# Mutating a minibinder against an Rrf2 family transcriptional regulator

The starting design was a 64-residue minibinder, two helices joined by a loop, set against an Rrf2 family transcriptional regulator. All structures and binding outcomes here were predicted, not measured.

Target sequence: MSNSSRFVVATHVLTNLAVRSDERLSSDRLAWSVNTNPVVIRQLLCSLREADLVDSKRGPTGGFTLAHEPDAITLRDIYEAVEDAEPFCFHTNEPNDECTVGEHIQPVLGELLEPAIQAMLDELDSVTVADVHAEIVETADGDPLEA

Starting binder: SPEYEEEVRRLALEYFRRFIRLLPEYPNWLSPEGRRAFDEAWRDYLAALGEAIAEELRRRAEAS

Computed backbone of the complex, before any changes:
Amino acid sequence: MSNSSRFVVATHVLTNLAVRSDERLSSDRLAWSVNTNPVVIRQLLCSLREADLVDSKRGPTGGFTLAHEPDAITLRDIYEAVEDAEPFCFHTNEPNDECTVGEHIQPVLGELLEPAIQAMLDELDSVTVADVHAEIVETADGDPLEA
Amino acid sequence: SPEYEEEVRRLALEYFRRFIRLLPEYPNWLSPEGRRAFDEAWRDYLAALGEAIAEELRRRAEAS
Repeated sequence: MSNSSRFVVATHVLTNLAVRSDERLSSDRLAWSVNTNPVVIRQLLCSLREADLVDSKRGPTGGFTLAHEPDAITLRDIYEAVEDAEPFCFHTNEPNDECTVGEHIQPVLGELLEPAIQAMLDELDSVTVADVHAEIVETADGDPLEA
Repeated sequence: SPEYEEEVRRLALEYFRRFIRLLPEYPNWLSPEGRRAFDEAWRDYLAALGEAIAEELRRRAEAS
């Protein structure tokens, strides 16, 4: 599922870290900022840290920051860090996986979906956290486009 | 076919442009309204992709 809530939440989390790049944010602060379940946020932060997209530090001055500059983190990096499955669930070859379309026409549909999967991954790779940040700042201030 | 690959790239670009524009419109991205807007964008993309696939299958049938 390429537009899962995990991808959207993770993008939101990293954008918040980019906005507040001069401080470390706790998981509770991030959960408040993105208005979602703290358990979900901690889960995503674990995945993001494992993918080297965030750094964490313990203690009273601890919290999370981006591991790289915002213009070095792509949406593809985020997607791969938090999604366990391909954008479409047609790629399995006869396990108990029941993507109903895939079992009977999988070879033809797989051939047609491969360019679509690549196009989606290419677009994800062309957009960075910095680009998302710039779009949000432009809308909030009403100023000219930064892109 | 080259037509199909071009259309698929256009659809992906259109979807991500829409995704990016939705971010500032829904500051609470996971609100019911935000989730519906993002889901709608994805569903529209899937519908357009389905149409592109159907057209490509039609082109292949005519070429044979």

Residues belong to the binder unless labelled as the target's. Helix 1 ran along the target helix bearing L112, A116, M120 and E123. The loop lay against target V8, H12 and N35, while helix 2 covered target F88 and ended near target E111.

## 1. W29→Y

The W29→Y variant was a stronger predicted binder than the start and became the baseline, the design on which further mutations were made. In the loop, tryptophan had touched target V8, T11 and H12. The smaller tyrosine met target S5 and V8, and L30 lost target V9. These contacts did not explain the gain.

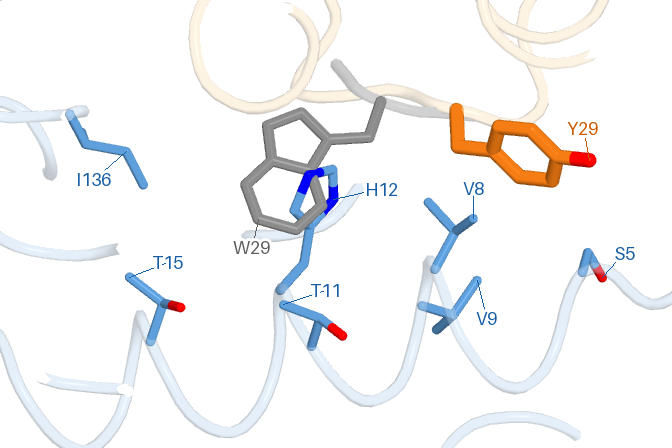
W29→Y near target S5, V8, T11 and H12, with the old side chain gray, the new one orange and target residues blue. Throughout, dashed lines are the polar contacts of just the one model drawn; only those that persist from model to model count as bonds in the text.

## 2. L23→S

Within helix 1, L23→S sharply decreased predicted affinity and was dropped. Leucine had rested against target H12, whereas the serine variant could not be placed reliably. A small polar side chain probably buried too little surface here.

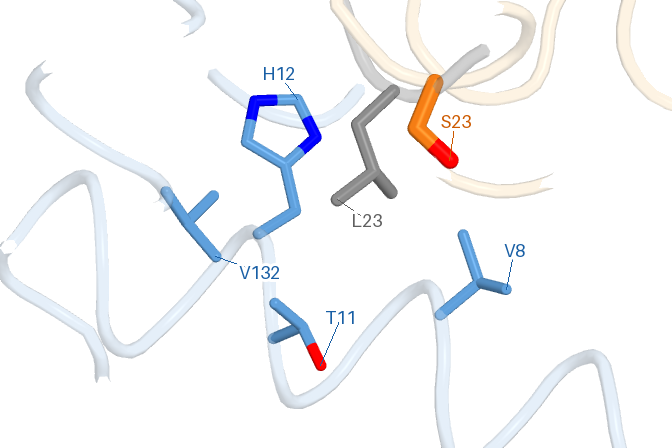
L23→S near target V8, T11, H12 and V132.

## 3. W42→H

Relative to the baseline, W42→H seemed to strongly disfavor complex formation in the prediction, so tryptophan stayed. From helix 2, it had contacted target F88 and M120; histidine left the binder's position uncertain. This baseline may have depended on the larger ring to cover those hydrophobic residues.

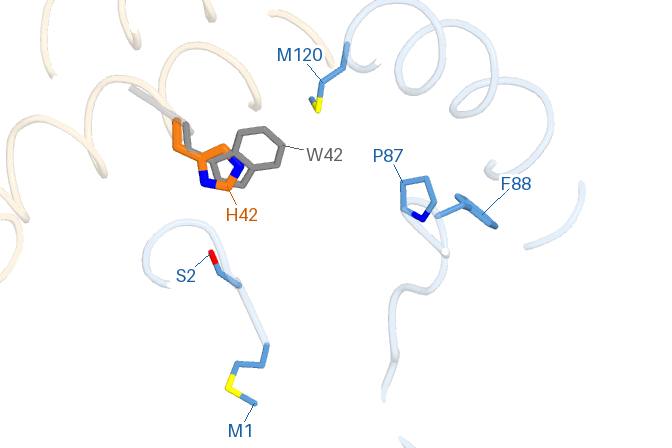
W42→H near target P87, F88 and M120.

## 4. L13→R

L13→R was a predicted winner for binding and joined the baseline. Both side chains lay against target E123 from helix 1, and R21 gained a salt bridge to target E135. A positive charge plausibly suited this acidic surface better than leucine did.

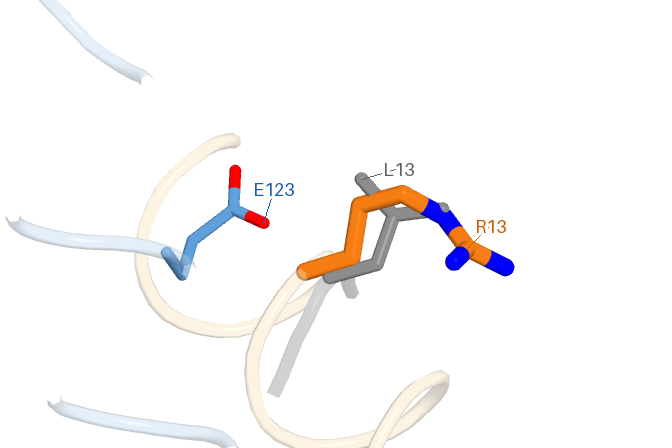
L13→R beside target E123.

## 5. I53→M

For I53→M, the computed verdict was neutral for binding, and isoleucine remained. The longer methionine kept this helix 2 position's contact with target L112 and also reached target L113, without evident benefit.

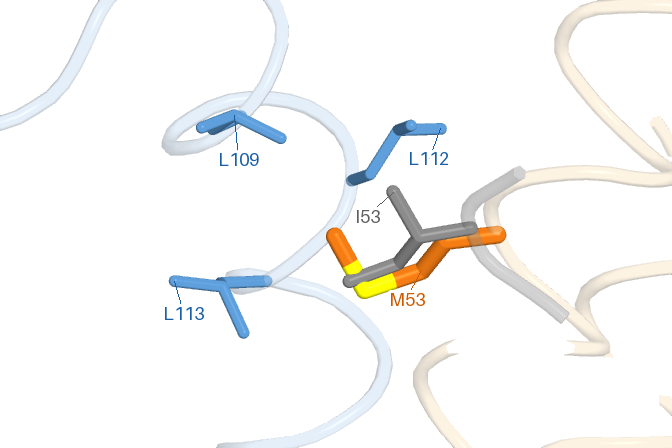
I53→M near target L109, L112 and L113.

## 6. F19→A, L30→M and L57→V

Modeling suggested that, upon F19→A, L30→M and L57→V, the binder lost affinity, so none was kept. In helix 1, alanine gave up the ring's contacts with target F7 and V8. The loop methionine lost target T36, and in helix 2, valine only grazed target V108 and L112, where leucine had sat against the latter. Lost packing probably outweighed a new salt bridge between R13 and target E123, though no single mutation could be blamed.

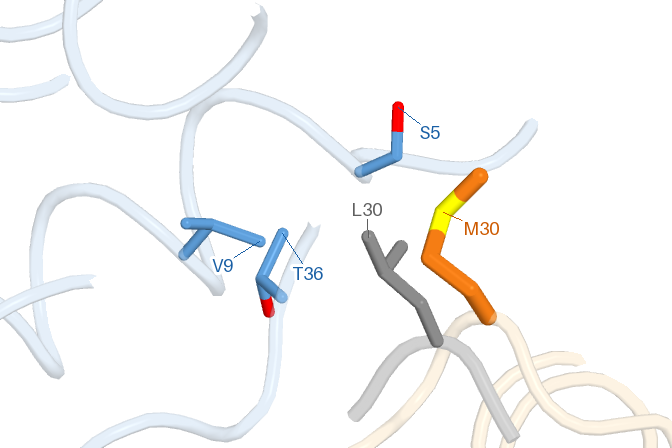
L30→M near target S5, V9 and T36.

## 7. N28→Q

The N28→Q variant was about equal to the baseline in predicted binding and was set aside. The longer amide traded firm contact with target N35 for glancing ones with target N16 and W32 through N35, while I20 lost target V132.

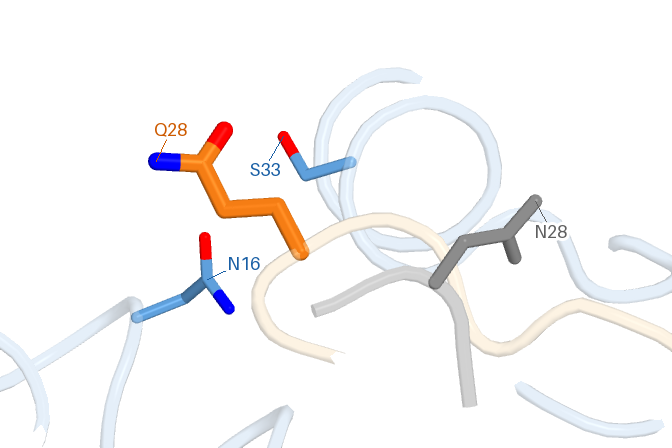
N28→Q near target N16 and S33, with the old binder laid onto the new pose.

## 8. W42→D

The W42→D mutation decreased predicted affinity and was discarded. Tryptophan had touched target M1, F88 and M120, but aspartate made no lasting contact, and E56 lost target L112. A short, charged side chain was probably a poor match for this nonpolar patch.

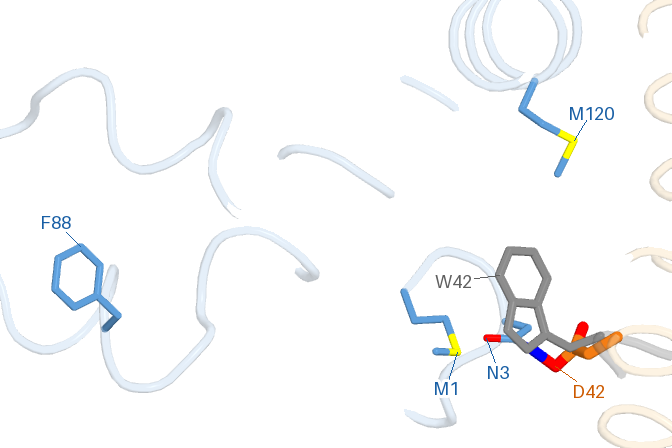
W42→D near target M1, F88 and M120.

## 9. L23→F and N28→T

Relative to the baseline, L23→F with N28→T seemed to favor the modelled complex, and both were carried forward. Leucine had by now only brushed the target, whereas phenylalanine settled against target T11, H12, V132 and I136. Loop position 28 moved from target N35 to target N16.

The binder shifted, bringing P24 against target E135 and P27 against target I136, while the Y26 backbone hydrogen-bonded to target H12. I20 lost target V132, and Y29 lost target V8. Closer seating of the end of helix 1 may explain the gain.

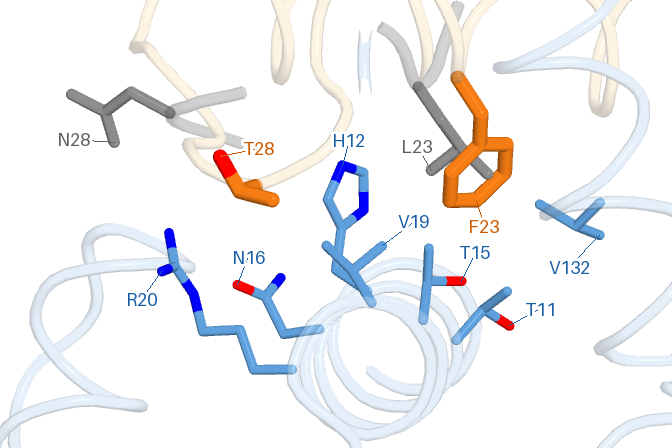
L23→F and N28→T near target T11, H12, N16 and V132.

## 10. F23→L and F38→V

Together, F23→L and F38→V were predicted losers for binding by a wide margin and were dropped. Leucine left the ring's partners for target V8. In helix 2, F38 had covered target V8 and H12, but valine only skimmed target S4. The binder moved, losing the Y26 hydrogen bond and packing by P27 and L30, although W42 gained target M1.

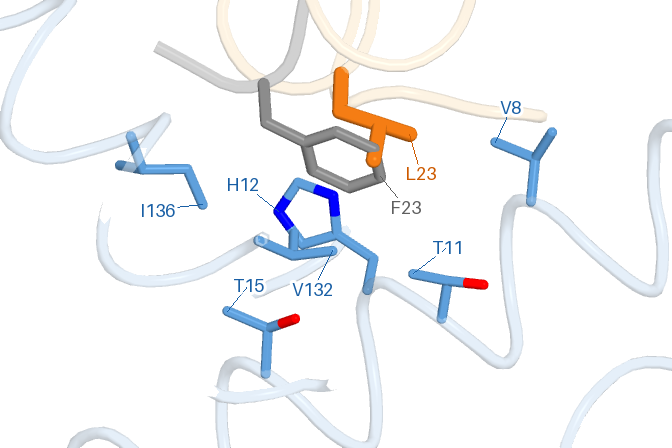
F23→L near target V8, T11, H12, V132 and I136.

## 11. F23→L

For F23→L alone, the computed verdict was strongly destabilizing for binding, so phenylalanine stayed. Leucine kept target H12 and V132, adding a backbone hydrogen bond to the former, but lost target T11 and I136. Y29 regained target V8, while the contacts acquired by P24, Y26 and P27 in variant 9 vanished. With these neighbors, the ring apparently held the whole segment in place.

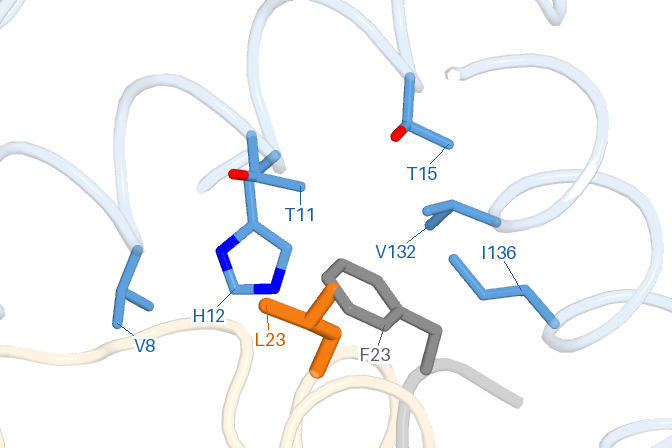
F23→L near target T11, H12, V132 and I136.

## 12. D39→L

Modeling suggested that, upon D39→L, the binder lost much of its affinity, and the mutation was rejected. Aspartate in helix 2 had scarcely reached target S4, yet leucine left no dependable binding arrangement. So slight a contact did not explain the loss.

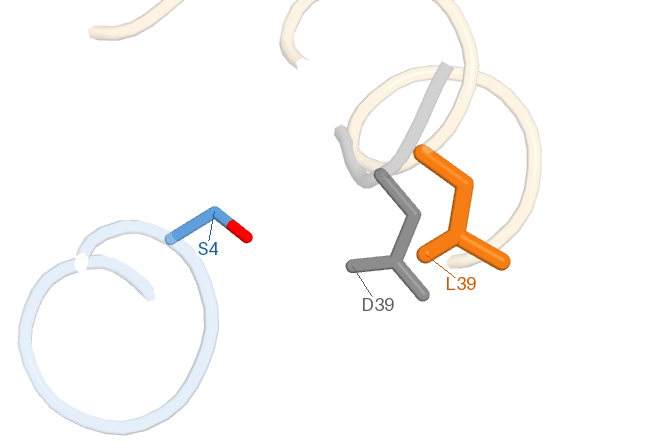
D39→L near target S4, with the variant laid onto the earlier design's pose.

## 13. F16→V

The F16→V variant was a stronger predicted binder and became the baseline. In helix 1, valine kept target E123 and L124 but gave up target M120, as did W42. Fewer contacts offered no direct explanation, though a smaller side chain may have eased crowding.

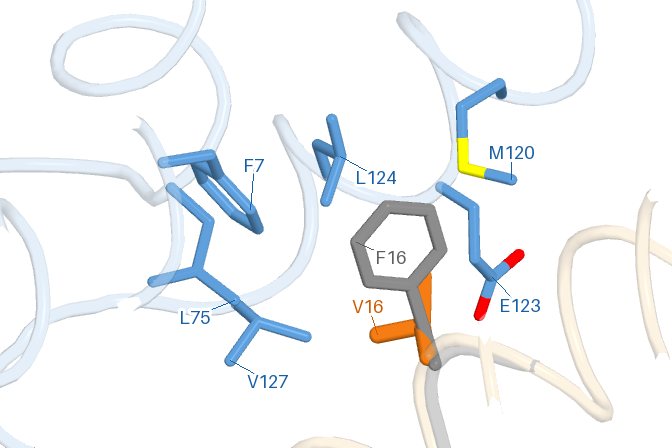
F16→V near target M120, E123 and L124.

## 14. G50→R

Within helix 2, G50→R did not appreciably alter predicted affinity and was not kept. Glycine had made no consistent contact. Arginine grazed target F90, which L49 now also met, apparently adding little.

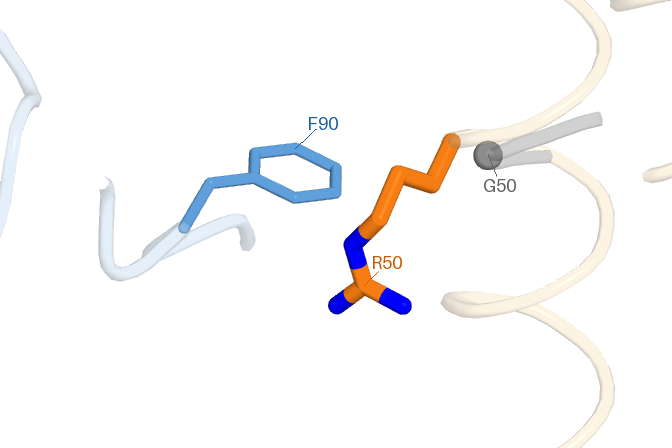
G50→R beside target F90.

## 15. F23→L, P24→A and P27→V

Relative to the baseline, F23→L, P24→A and P27→V together seemed to favor the modelled complex, and all were kept. Leucine held target T11, H12 and V132 but lost target I136. Alanine preserved proline's contacts with target E135, I136 and T139. V27 still touched target I136 and added backbone hydrogen bonds to target H12, N16 and S33. Y29 gained a hydrogen bond to target N35, while R13 lost a salt bridge to target E123 and F38 lost target H12.

Proline restricts the backbone and lacks an amide hydrogen. Replacing both may have let the loop settle without the large ring, although no variant isolated either replacement.

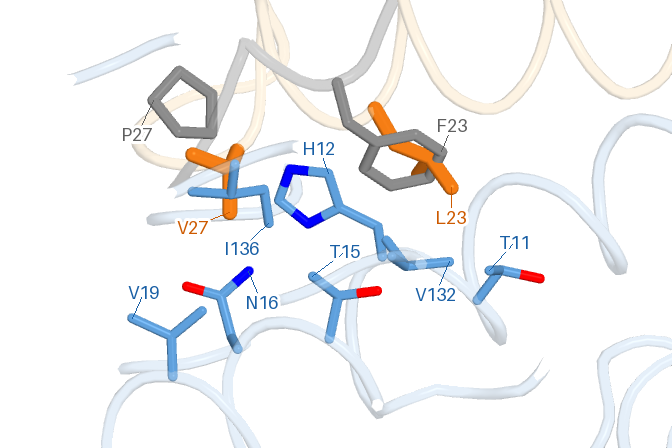
F23→L and P27→V near target T11, H12, N16, V132 and I136.

## 16. V8→L

V8→L was neutral for predicted binding, and valine remained. Both touched target P115 and A116 from helix 1. Nearby, A12 gained target E123 and Y4 lost target P115, perhaps an even trade.

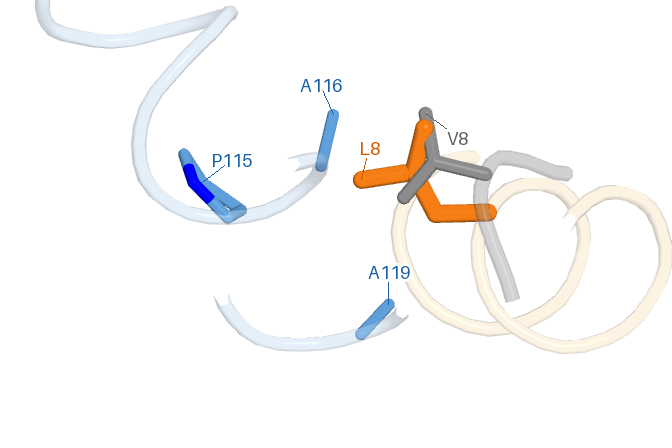
Binder V8→L near target P115, A116 and A119.

## 17. F19→L and E56→Y

For F19→L with E56→Y, the computed verdict was strongly destabilizing for binding, and neither was kept. F19 had nestled among target F7, V8, T11 and L75, whereas leucine found no stable partner. Position 56 in helix 2 touched target L112 either way. The binder shifted, and despite new contacts at V16, I20 and L23, A12 and Y15 lost target M120 and binder V8 lost target P115. Removing the ring was the likelier cause, but was not tested alone.

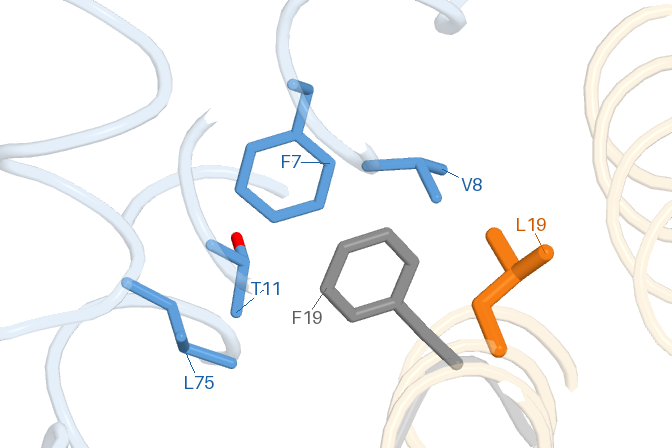
F19→L near target F7, V8, T11 and L75.

## 18. W42→H

Modeling suggested that, upon W42→H, the binder retained its affinity; the baseline stayed unchanged. Histidine kept target S4 but lost target F88, and F19 lost target L75. The contrast with variant 3 suggested that the remodelled interface relied less on tryptophan.

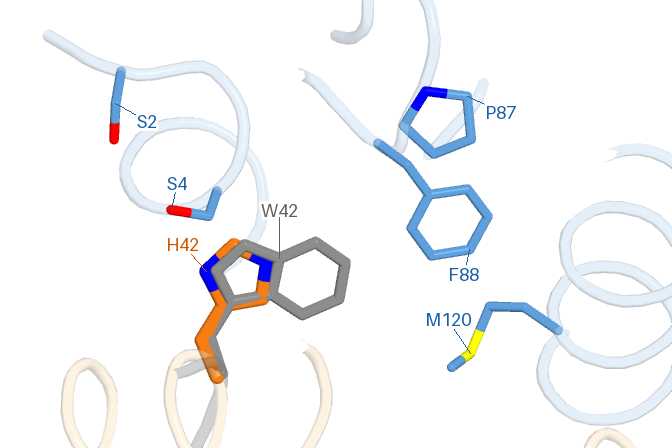
W42→H near target S4, F88 and M120.

## The final design and what the target wants

Variant 15 was the best overall, with far better predicted binding than the start. It carried L13→R, F16→V, P24→A, P27→V, N28→T and W29→Y, with position 23 back at leucine.

Final binder: SPEYEEEVRRLAREYVRRFIRLLAEYVTYLSPEGRRAFDEAWRDYLAALGEAIAEELRRRAEAS

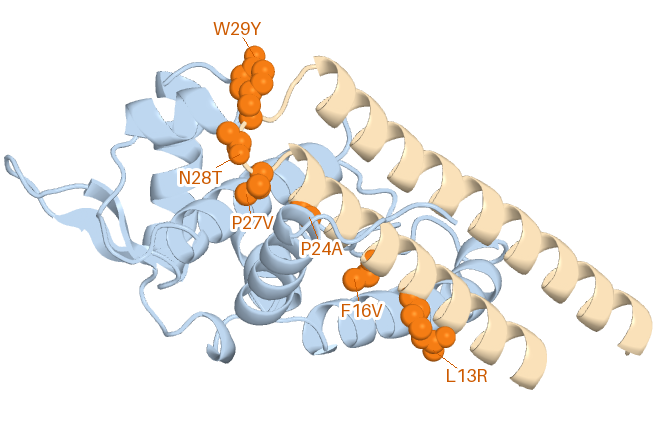
The final complex, with the target pale blue, the binder pale orange and side chains that differ from the start as orange spheres.

The predictions favored a hydrophobic face, with F19 against target F7 and V8, and Y45, L46 and L49 around target F88. Position 23 needed nonpolar bulk near target H12 and V132: phenylalanine was preferred while the prolines remained, and leucine served once they were replaced. Also favored were valine at 16, arginine at 13 beside target E123, tyrosine at 29, and a loop whose backbone could hydrogen-bond to target H12, N16, S33 and N35.

The predictions argued against serine at 23, leucine at 39 and aspartate at 42, where tryptophan was the safest choice. Shrinking F19 or F38 looked risky, though both were changed only alongside other mutations. Larger side chains at 8, 28, 50 and 53 brought no predicted benefit.